# Designing an antibody Fv against a TfoX N-terminal domain

This site on a TfoX N-terminal domain-containing protein from Pseudomonadota poses a mixed chemical problem. Methionines and aromatic rings lie among charged side chains and exposed backbone, so a binder must cover greasy surface while replacing the hydrogen bonds that polar groups make with water.

Target sequence: MNFDEICDFFPNEHAGVEVSTMMGSKCLRYKGAFIGMYFNKADALIIKVSADRVNELLDSGHGLEFNYTKKRFKEWVLIPSEDEDEFEAYMLEAMQFAQTTAK

Starting Fv: VH: EVQLVQSGAEVKKPGASVKVSCKASGYTFDRDVFHWVRQAPGQGLEWIGYISQPFDIITYRRKFQGRVTMTADTSTSTVYMELSSLRSEDTAVYYCARSDQTTSPGDGMQYWGQGTLVTVSS VL: DVQVTQSPSSLSASVGDRVTITCRSSQSNSNRYAINVPSWYLHKPGKAPQLLIYETSKRASGVPDRFSGSGSGTDFTLTISSLQPEDFATYYCQQFQGSSFTFGQGTKVEIK

A model of the two together, with the target as the first chain:
Amino acid sequence: MNFDEICDFFPNEHAGVEVSTMMGSKCLRYKGAFIGMYFNKADALIIKVSADRVNELLDSGHGLEFNYTKKRFKEWVLIPSEDEDEFEAYMLEAMQFAQTTAK
Amino acid sequence: EVQLVQSGAEVKKPGASVKVSCKASGYTFDRDVFHWVRQAPGQGLEWIGYISQPFDIITYRRKFQGRVTMTADTSTSTVYMELSSLRSEDTAVYYCARSDQTTSPGDGMQYWGQGTLVTVSS
Amino acid sequence: DVQVTQSPSSLSASVGDRVTITCRSSQSNSNRYAINVPSWYLHKPGKAPQLLIYETSKRASGVPDRFSGSGSGTDFTLTISSLQPEDFATYYCQQFQGSSFTFGQGTKVEIK
């Protein structure tokens, strides 16, 4: 499932998920909190998950480091476009992380 | 509550520089985008540029490129805008404004400073 | 760069009137996932601007439901369904395209 399909699907299937923007680009938010976006520069999905989960994904090789900013984003990880079939599962993981940190 | 408090009014001569401060309080500073917007007398709002803390990006409107410098001091939760080579048409109220990139309303400028009048006169 | 044009530049209306303001940009986004989503602001003399609508149609916190936004592509509207005394102000649309935030020239809404 590509990012466009996820954006059509997630708001309808998951209460609290909405399509939003980050610096003029389409993203998903859960109750206002950023959960993920497609990052054209890296041809990859960004998801927001715990710092420990980022490290797991980096160590296993399933995720790539997000290093496009001078300030390190410990909770952001890239999922390569080659793994597009897994994007829905990774976005669900990001939504669940936002649920644990939501007030 | 989120508050943006700007430095006081300034009177400057043509060719001088001005540095306006904007102190943020009531929240965590490090995930925000700060904008500078001005309004000259009888004119509309004019965006000058932004400094993005999350992406470590500074962008100026092309018109101001070379005359404007924006900085941030994380230790004091303060952003600055310096405008150089002032002209009479730079007379305006200067606003800082904040958008929260981690929550809604995203790119919307939800919080605004009170404004700083900068007067450029001979 | 991108130009953002509002229409009308000013209007006169009475309390209770329906008011519509349009906002048009000179170009649309060419990036696959870039989107053209305006924000709308209310500005009164001596006060800071106030965010009304973001991401085309979403009301900011505390904004009454008489304010609504719509549109797509390069053409967007702000509608005030029943104008109130506190709504006499100048309204600005603002778009983000190509790394720049651009305000329209403003629409002054005056009492008839």
């Amino acid at each position: 499932m590509n990012f466009d399909e996820i954006c059509d699907f997630f708001p309808n299937e998951h209460a609290g998920v909405e399509v939003s923007t980050m610096m003029g680009s389409k993203c998903l938010r859960y109750k206002g909190a950023f959960i993920g976006m497609y990052f054209n520069k890296a041809d990859a999905l960004i998801i927001k998950v715990s710092a420990d989960r980022v490290n797991e994904l980096l160590d296993s090789g399933h995720g790539l480091e997000f290093n496009y900013t001078k300030k390190r984003f410990k909770e952001w990880v890239l999922i390569p476009s080659e793994d597009e079939d897994e994007f829905e599962a990774y976005m669900l993981e990001a939504m669940q992380f936002a649920q644990t940190t939501a007030k | 509550e989120v508050q943006l408090v700007q430095s006081g009014a300034e009177v400057k001569k043509p060719g001088a520089s001005v540095k306006v401060s904007c102190k943020a309080s009531g929240y965590t500073f490090d995930r925000d985008v700060f904008h500078w917007v001005r309004q000259a007398p009888g004119q509309g709002l004019e965006w000058i540029g932004y400094i993005s803390q999350p992406f470590d990006i500074i962008t100026y409107r092309r018109k101001f490129q070379g005359r404007v410098t924006m900085t941030a001091d994380t230790s004091t939760s303060t952003v600055y805008m310096e405008l150089s080579s002032l002209r009479s048409e730079d007379t305006a109220v200067y606003y800082c404004a904040r958008s929260d990139q981690t929550t809604s309303p995203g790119d919307g400028m939800q919080y605004w400073g009170q404004g700083t009048l900068v007067t450029v006169s001979s | 760069d991108v130009q953002v044009t509002q229409s009308p530049s000013s209007l006169s209306a009475s309390v209770g009137d329906r008011v519509t303001i349009t906002c048009r940009s000179s170009q649309s986004n060419s990036n696959r996932y870039a989107i053209n989503v305006p924000s709308w602001y209310l500005h009164k003399p001596g006060k800071a601007p106030q965010l009304l609508i973001y991401e085309t149609s979403k009301r900011a916190s505390g904004v009454p439901d008489r304010f609504s936004g719509s549109g797509s592509g390069t053409d967007f509207t702000l509608t005030i369904s029943s104008l109130q005394p506190e709504d006499f102000a100048t309204y600005y649309c603002q778009q983000f395209q190509g790394s720049s935030f651009t305000f329209g020239q403003g629409t002054k809404v005056e009492i008839k």

All structures and binding outcomes here are computed predictions, not measurements. The prefixes H: and L: mark the antibody's heavy and light chains, and target residues have no prefix. Numbering is sequential along each chain. Each step modifies the current lead, the best design so far.

Step 1. The predicted affinity conferred by H:P54M exceeds that of the starting design. In CDR-H2, H:Pro54 rests against Phe73 alone, whereas methionine also reaches Met22 and Trp76. The longer, flexible side chain probably fills this hydrophobic patch more completely. The variant becomes the current lead.

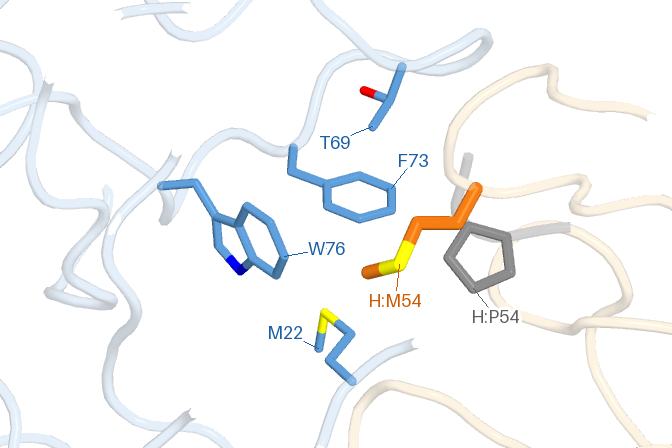
H:P54M is shown with the old side chain gray, the new one orange, and target residues Met22, Thr69, Phe73 and Trp76 blue. Dashes in these pictures mark polar contacts in a single prediction; the text follows the consensus of the predictions, so the two can differ.

Step 2. In simulations of the complex, the H:F55M, H:D107L variant is predicted to bind far less favorably than the current lead. No reliable pose emerges. In the lead, H:Phe55 lies against Met22 and Phe39, while H:Asp107 of CDR-H3 hydrogen-bonds to Thr21 and the backbone of Met23 and Gly24. Leucine cannot make those bonds, although either substitution could be responsible.

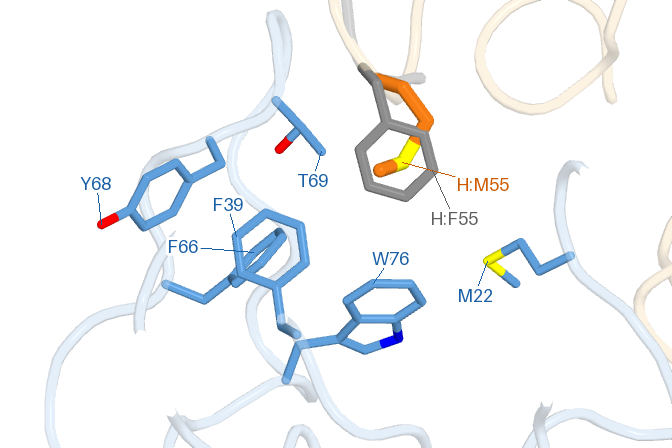
H:F55M is overlaid on the earlier pose with Met22, Phe39, Phe66, Tyr68, Thr69 and Trp76.

Step 3. Here is the call for H:M54V with H:D107T: predicted binding is sharply down. The variant cannot be placed with confidence. Valine may be too short to span Met22, Phe73 and Trp76, and threonine may not reproduce the aspartate's hydrogen bonds. The lead stands.

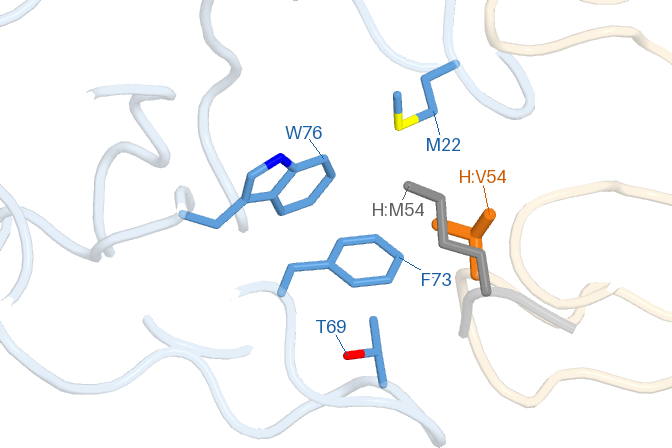
H:M54V is overlaid on the earlier pose with Met22, Thr69, Phe73 and Trp76.

Step 4. L:A34S with L:P38S: a better binder, by prediction. In CDR-L1, L:Ser34 grazes Gly24 and Ser25 as alanine does, and now Lys26 too. Neither L:Pro38 nor its replacement holds a steady contact. Elsewhere, H:Ser104 gains a hydrogen bond to Glu18. The local contacts explain little, so the benefit may come through loop shape. Both substitutions are carried forward.

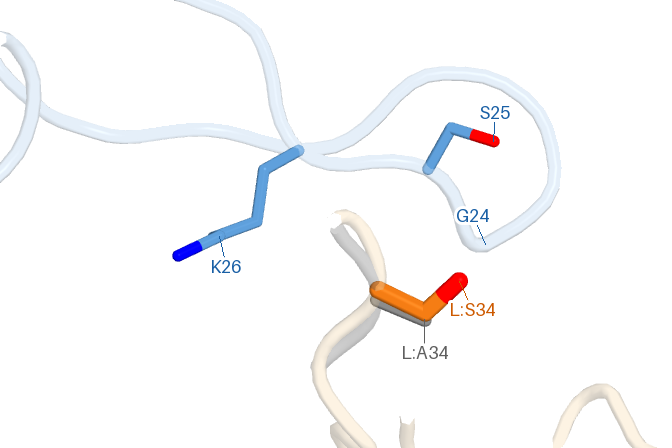
L:A34S is shown with Gly24, Ser25 and Lys26.

Step 5. The modelled affinity conferred by L:S34T and L:E55M trails that of the current lead. L:Thr34 remains marginal to the interface. In CDR-L2, methionine still touches Ser20 but gives up the hydrogen bonds from L:Glu55 to Ser20 and Thr21, and CDR-H3 loses bonds to Arg29 and Gly32. These polar losses probably outweigh new heavy-chain packing on Met23 and Trp76.

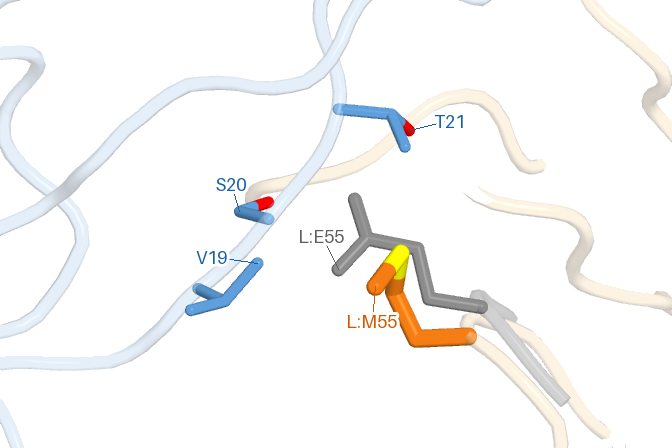
L:E55M is shown with Val19, Ser20 and Thr21.

Step 6. In simulation, the H:Q53P, H:P105L variant is predicted to bind less favorably than the current lead. Neither position has much contact before or after, yet H:Thr102 and H:Thr103 lose hydrogen bonds to Arg29, Phe34 and Gly32. Adding or removing a proline changes the shapes a backbone can take, which may shift CDR-H3.

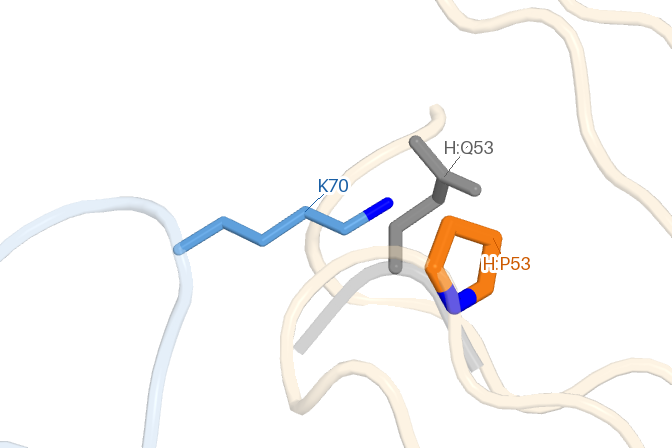
H:Q53P is shown with Lys70.

Step 7. For H:D32Y with H:Q101I, the prediction is that binding is far down. Neither H:Asp32 nor the tyrosine engages the target steadily. H:Gln101 packs against Met22 and Met23 and hydrogen-bonds to Met23 and Arg29, but isoleucine keeps only the Met22 contact. The H:Ser104 bond to Glu18 also disappears. Even beside methionines, a polar side chain may be the better fit.

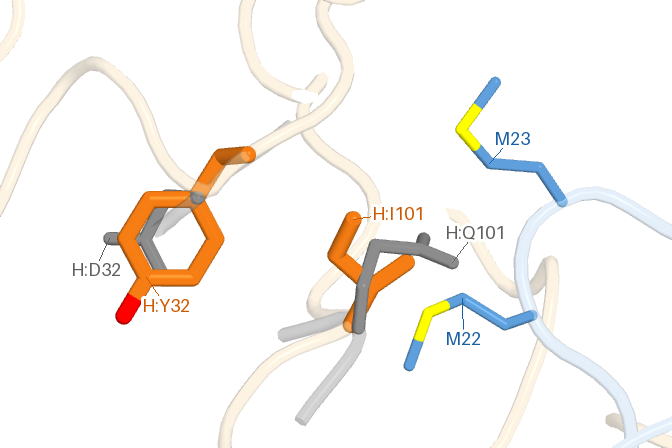
H:Q101I and H:D32Y are shown with Met22 and Met23.

Step 8. H:F55I with H:D56L: a worse binder, as modelled. Isoleucine loses the contacts that H:Phe55 makes with Met22 and Thr69, and neighboring H:Met54 slips off Trp76. H:Leu56 still lies against Lys70 but cannot complement its charge. Either the shorter reach or the missing charge could matter.

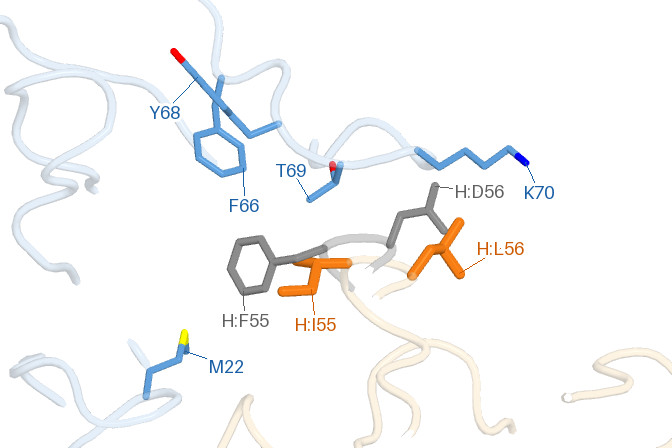
H:F55I and H:D56L are shown with Met22, Phe66, Tyr68, Thr69 and Lys70.

Step 9. The computed affinity conferred by H:T102E and L:S99G exceeds that of the current lead. H:Glu102 keeps the threonine's backbone hydrogen bonds to Arg29 and Phe34, and adds a salt bridge with Lys48 and a hydrogen bond to Trp76. H:Phe55 leaves Thr69. With no steady contact from L:Ser99 or the glycine, the glutamate is the likelier contributor, though it is not tested alone. Both substitutions join the lead.

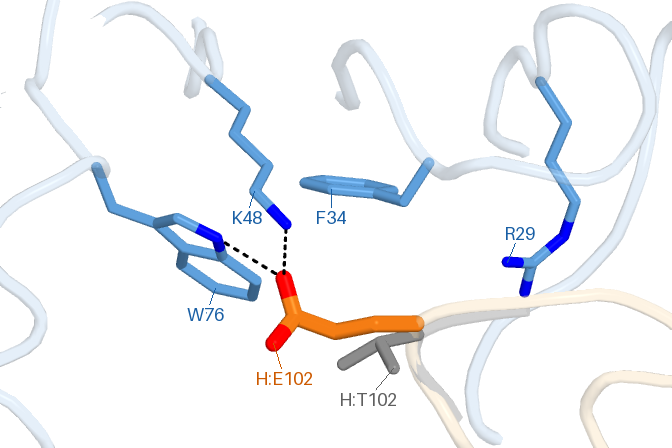
H:T102E is shown with Arg29, Phe34, Lys48 and Trp76.

Step 10. In simulations with the target, the H:T103Y, H:S104E variant is expected to bind much less favorably than the current lead. Its pose is unresolved. In the lead, H:Thr103 only brushes Arg29 and Gly32, while H:Ser104 pairs backbone to backbone with Gly32. Two larger side chains may obstruct that close approach.

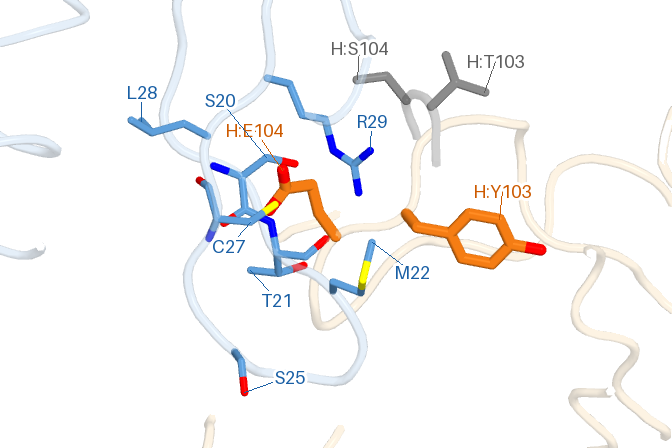
H:T103Y and H:S104E are overlaid on the earlier pose with Ser20, Thr21, Met22, Ser25, Cys27, Leu28 and Arg29.

Step 11. Here is the call for H:S104E alone: predicted binding is steeply down. Again there is no dependable pose, so this substitution could account for the previous result without the tyrosine. Glutamate may crowd the backbone pairing with Gly32 or be repelled by nearby Glu18.

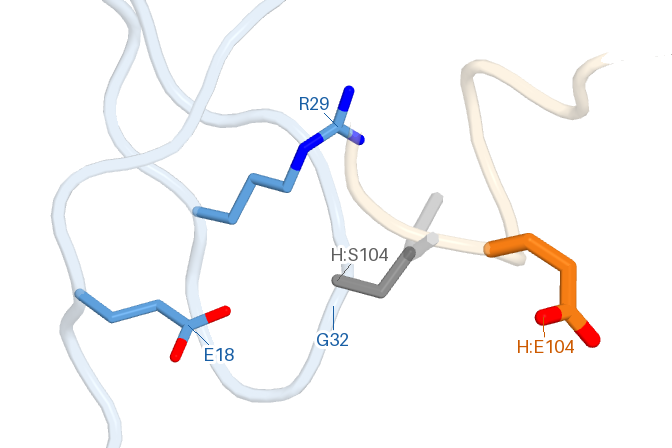
H:S104E is shown with Glu18, Arg29 and Gly32.

Step 12. H:V33I with L:F96T: a weaker predicted binder. Isoleucine improves contact with Met23, but threonine only skims Gly24, where the CDR-L3 phenylalanine covers both residues. H:Gln101 also loses its packing on Met23, L:Ile35 its backbone bond with Gly24, and H:Asp56 its contact with Lys70. The ring may help seat the target's Met23 loop for several partners.

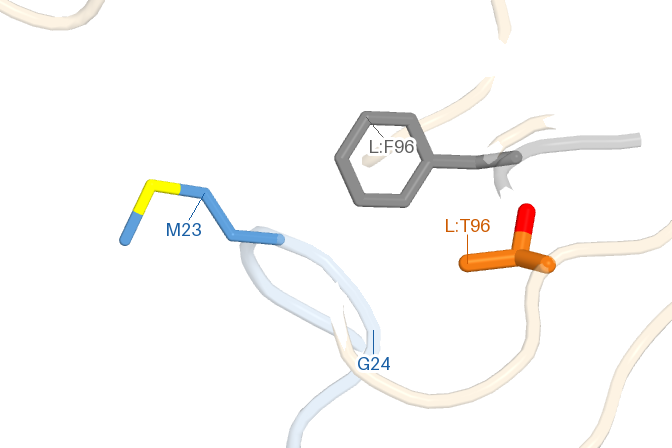
L:F96T is shown with Met23 and Gly24.

Step 13. The expected affinity with H:Q53P and L:V37F trails that of the current lead. H:Pro53 just grazes Lys70, and L:Phe37 adds Ser20 to the valine's contact with Thr21. However, H:Met54 and H:Glu102 both lose Trp76, and H:Gln101 no longer packs against Met23. Either the bulkier ring or the stiffer CDR-H2 may displace the heavy chain.

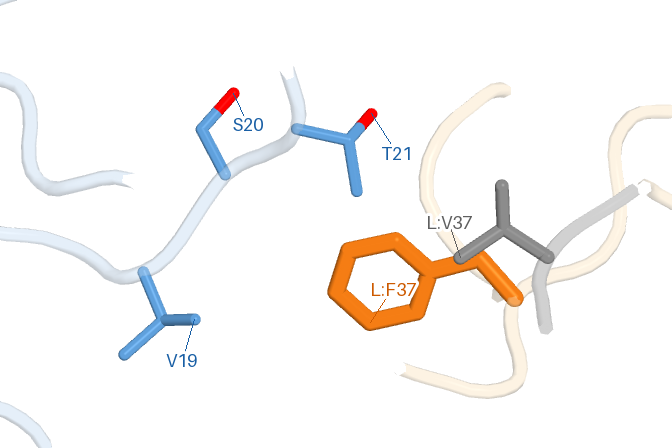
L:V37F is shown with Val19, Ser20 and Thr21.

Step 14. In simulation, the H:I57V variant is predicted to bind far less favorably than the current lead. Neither side chain has a lasting target contact, yet H:Asp56 loses Lys70, H:Glu102 its bond to Trp76, and H:Asp107 its packing on Met22. Direct contacts do not explain why one carbon matters so much. Perhaps isoleucine supports the loops from within the antibody.

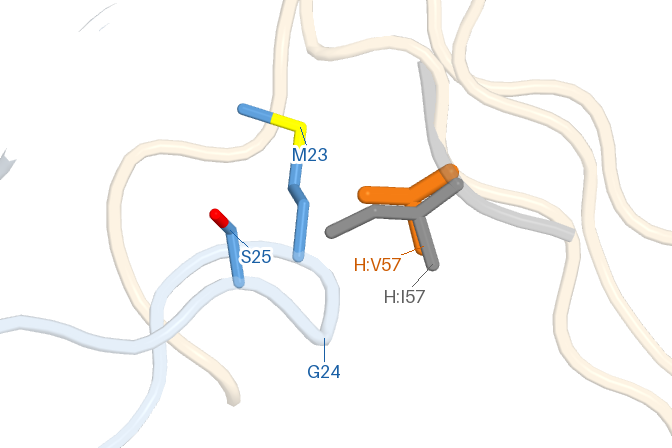
H:I57V is shown with Met23, Gly24 and Ser25, with the old binder overlaid on the new pose.

Step 15. For L:E55K, the call is that modelled binding is far down. No trustworthy pose is found. L:Glu55 hydrogen-bonds to Ser20 and to both the side chain and backbone of Thr21, and lysine cannot act as an acceptor in its place. Together with the methionine in step 5, this suggests that the strand favors a carboxylate partner.

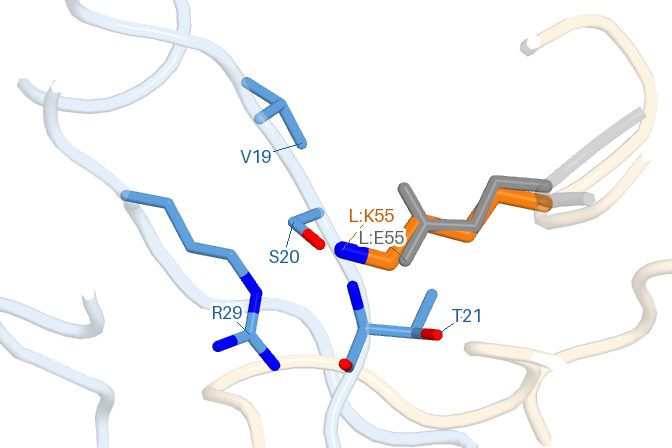
L:E55K is overlaid on the earlier pose with Val19, Ser20, Thr21 and Arg29.

Step 16. H:E102W: a much worse binder, by prediction. The model cannot settle on a pose. Tryptophan cannot replace the salt bridge to Lys48, and its bulk may also disturb the backbone bonds to Arg29 and Phe34 that both threonine and glutamate allow.

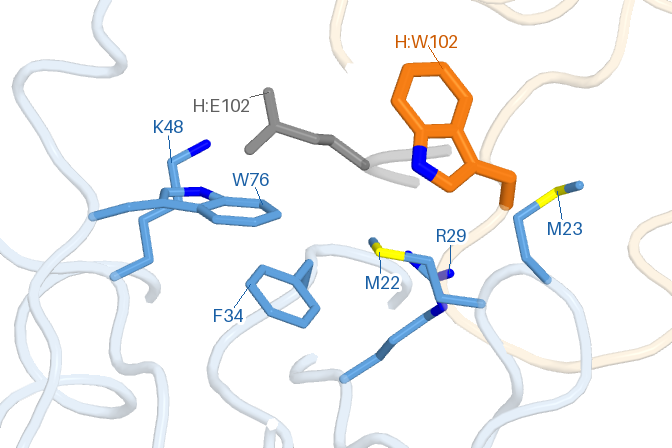
H:E102W is overlaid on the earlier pose with Met22, Met23, Arg29, Phe34, Lys48 and Trp76.

Step 17. The predicted affinity conferred by H:E102H and L:R32S trails that of the current lead. Histidine keeps the backbone bonds and rests against Trp76, but loses the hydrogen bond to that ring and the Lys48 salt bridge. In CDR-L1, serine gives up the salt bridge from L:Arg32 to Asp43 and a backbone bond to Asn40. Both lost charge pairs plausibly contribute.

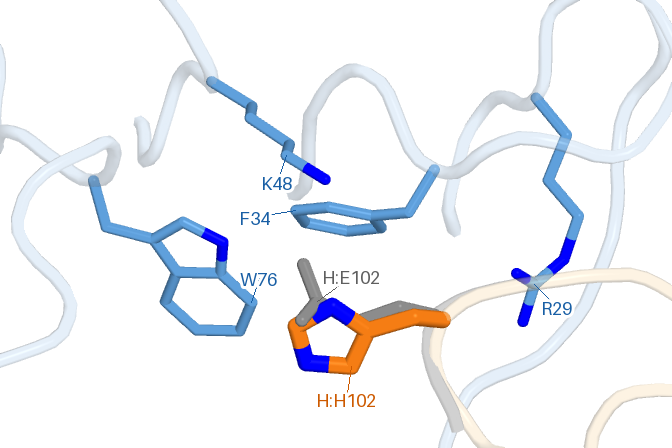
H:E102H is shown with Arg29, Phe34, Lys48 and Trp76.

The best design overall is the lead from step 9, carrying H:P54M, H:T102E, L:A34S, L:P38S and L:S99G. It is predicted to bind far better than the start, with moderate confidence in the modelled interface.

Final Fv: VH: EVQLVQSGAEVKKPGASVKVSCKASGYTFDRDVFHWVRQAPGQGLEWIGYISQMFDIITYRRKFQGRVTMTADTSTSTVYMELSSLRSEDTAVYYCARSDQETSPGDGMQYWGQGTLVTVSS VL: DVQVTQSPSSLSASVGDRVTITCRSSQSNSNRYSINVSSWYLHKPGKAPQLLIYETSKRASGVPDRFSGSGSGTDFTLTISSLQPEDFATYYCQQFQGGSFTFGQGTKVEIK

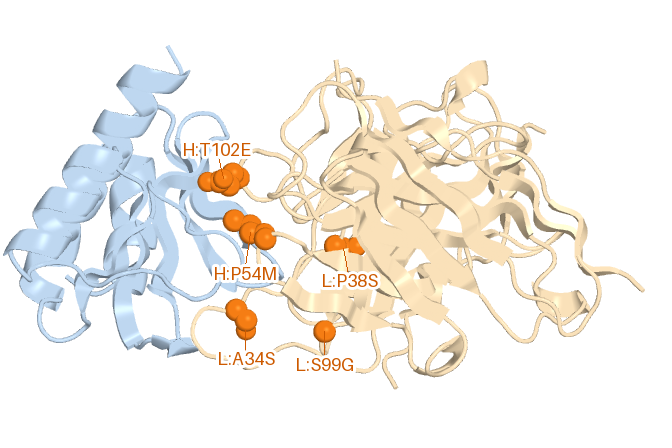
The final complex shows the target in pale blue, the binder in pale orange, and the side chains that differ from the start as orange spheres.

Against this target, the predictions favor hydrophobic cover surrounded by well-placed polar groups. A long, flexible side chain at H:Met54 and a ring at H:Phe55 suit the patch formed by Met22, Phe73 and Trp76. The aromatics H:Tyr50, L:Phe96 and L:Phe101 surround Met23, alongside polar H:Gln101.

Around that center, they favor carboxylates: H:Glu102 for Lys48 and Trp76, L:Glu55 for Ser20 and Thr21, and H:Asp107 for the backbone of Met23 and Gly24. H:Asp56 and L:Arg32 add charge pairs with Lys70 and Asp43, although they, like H:Asp107, are tested only in paired substitutions. Backbone pairing from H:Glu102, H:Ser104, L:Tyr33 and L:Ile35 completes the fit.

The predictions disfavor trading these polar anchors for greasy or oppositely charged side chains, replacing H:Glu102 with a bulky ring, and putting glutamate in place of the small H:Ser104. They also disfavor shortening H:Ile57, which shows that a residue with no steady target contact is not necessarily free to change.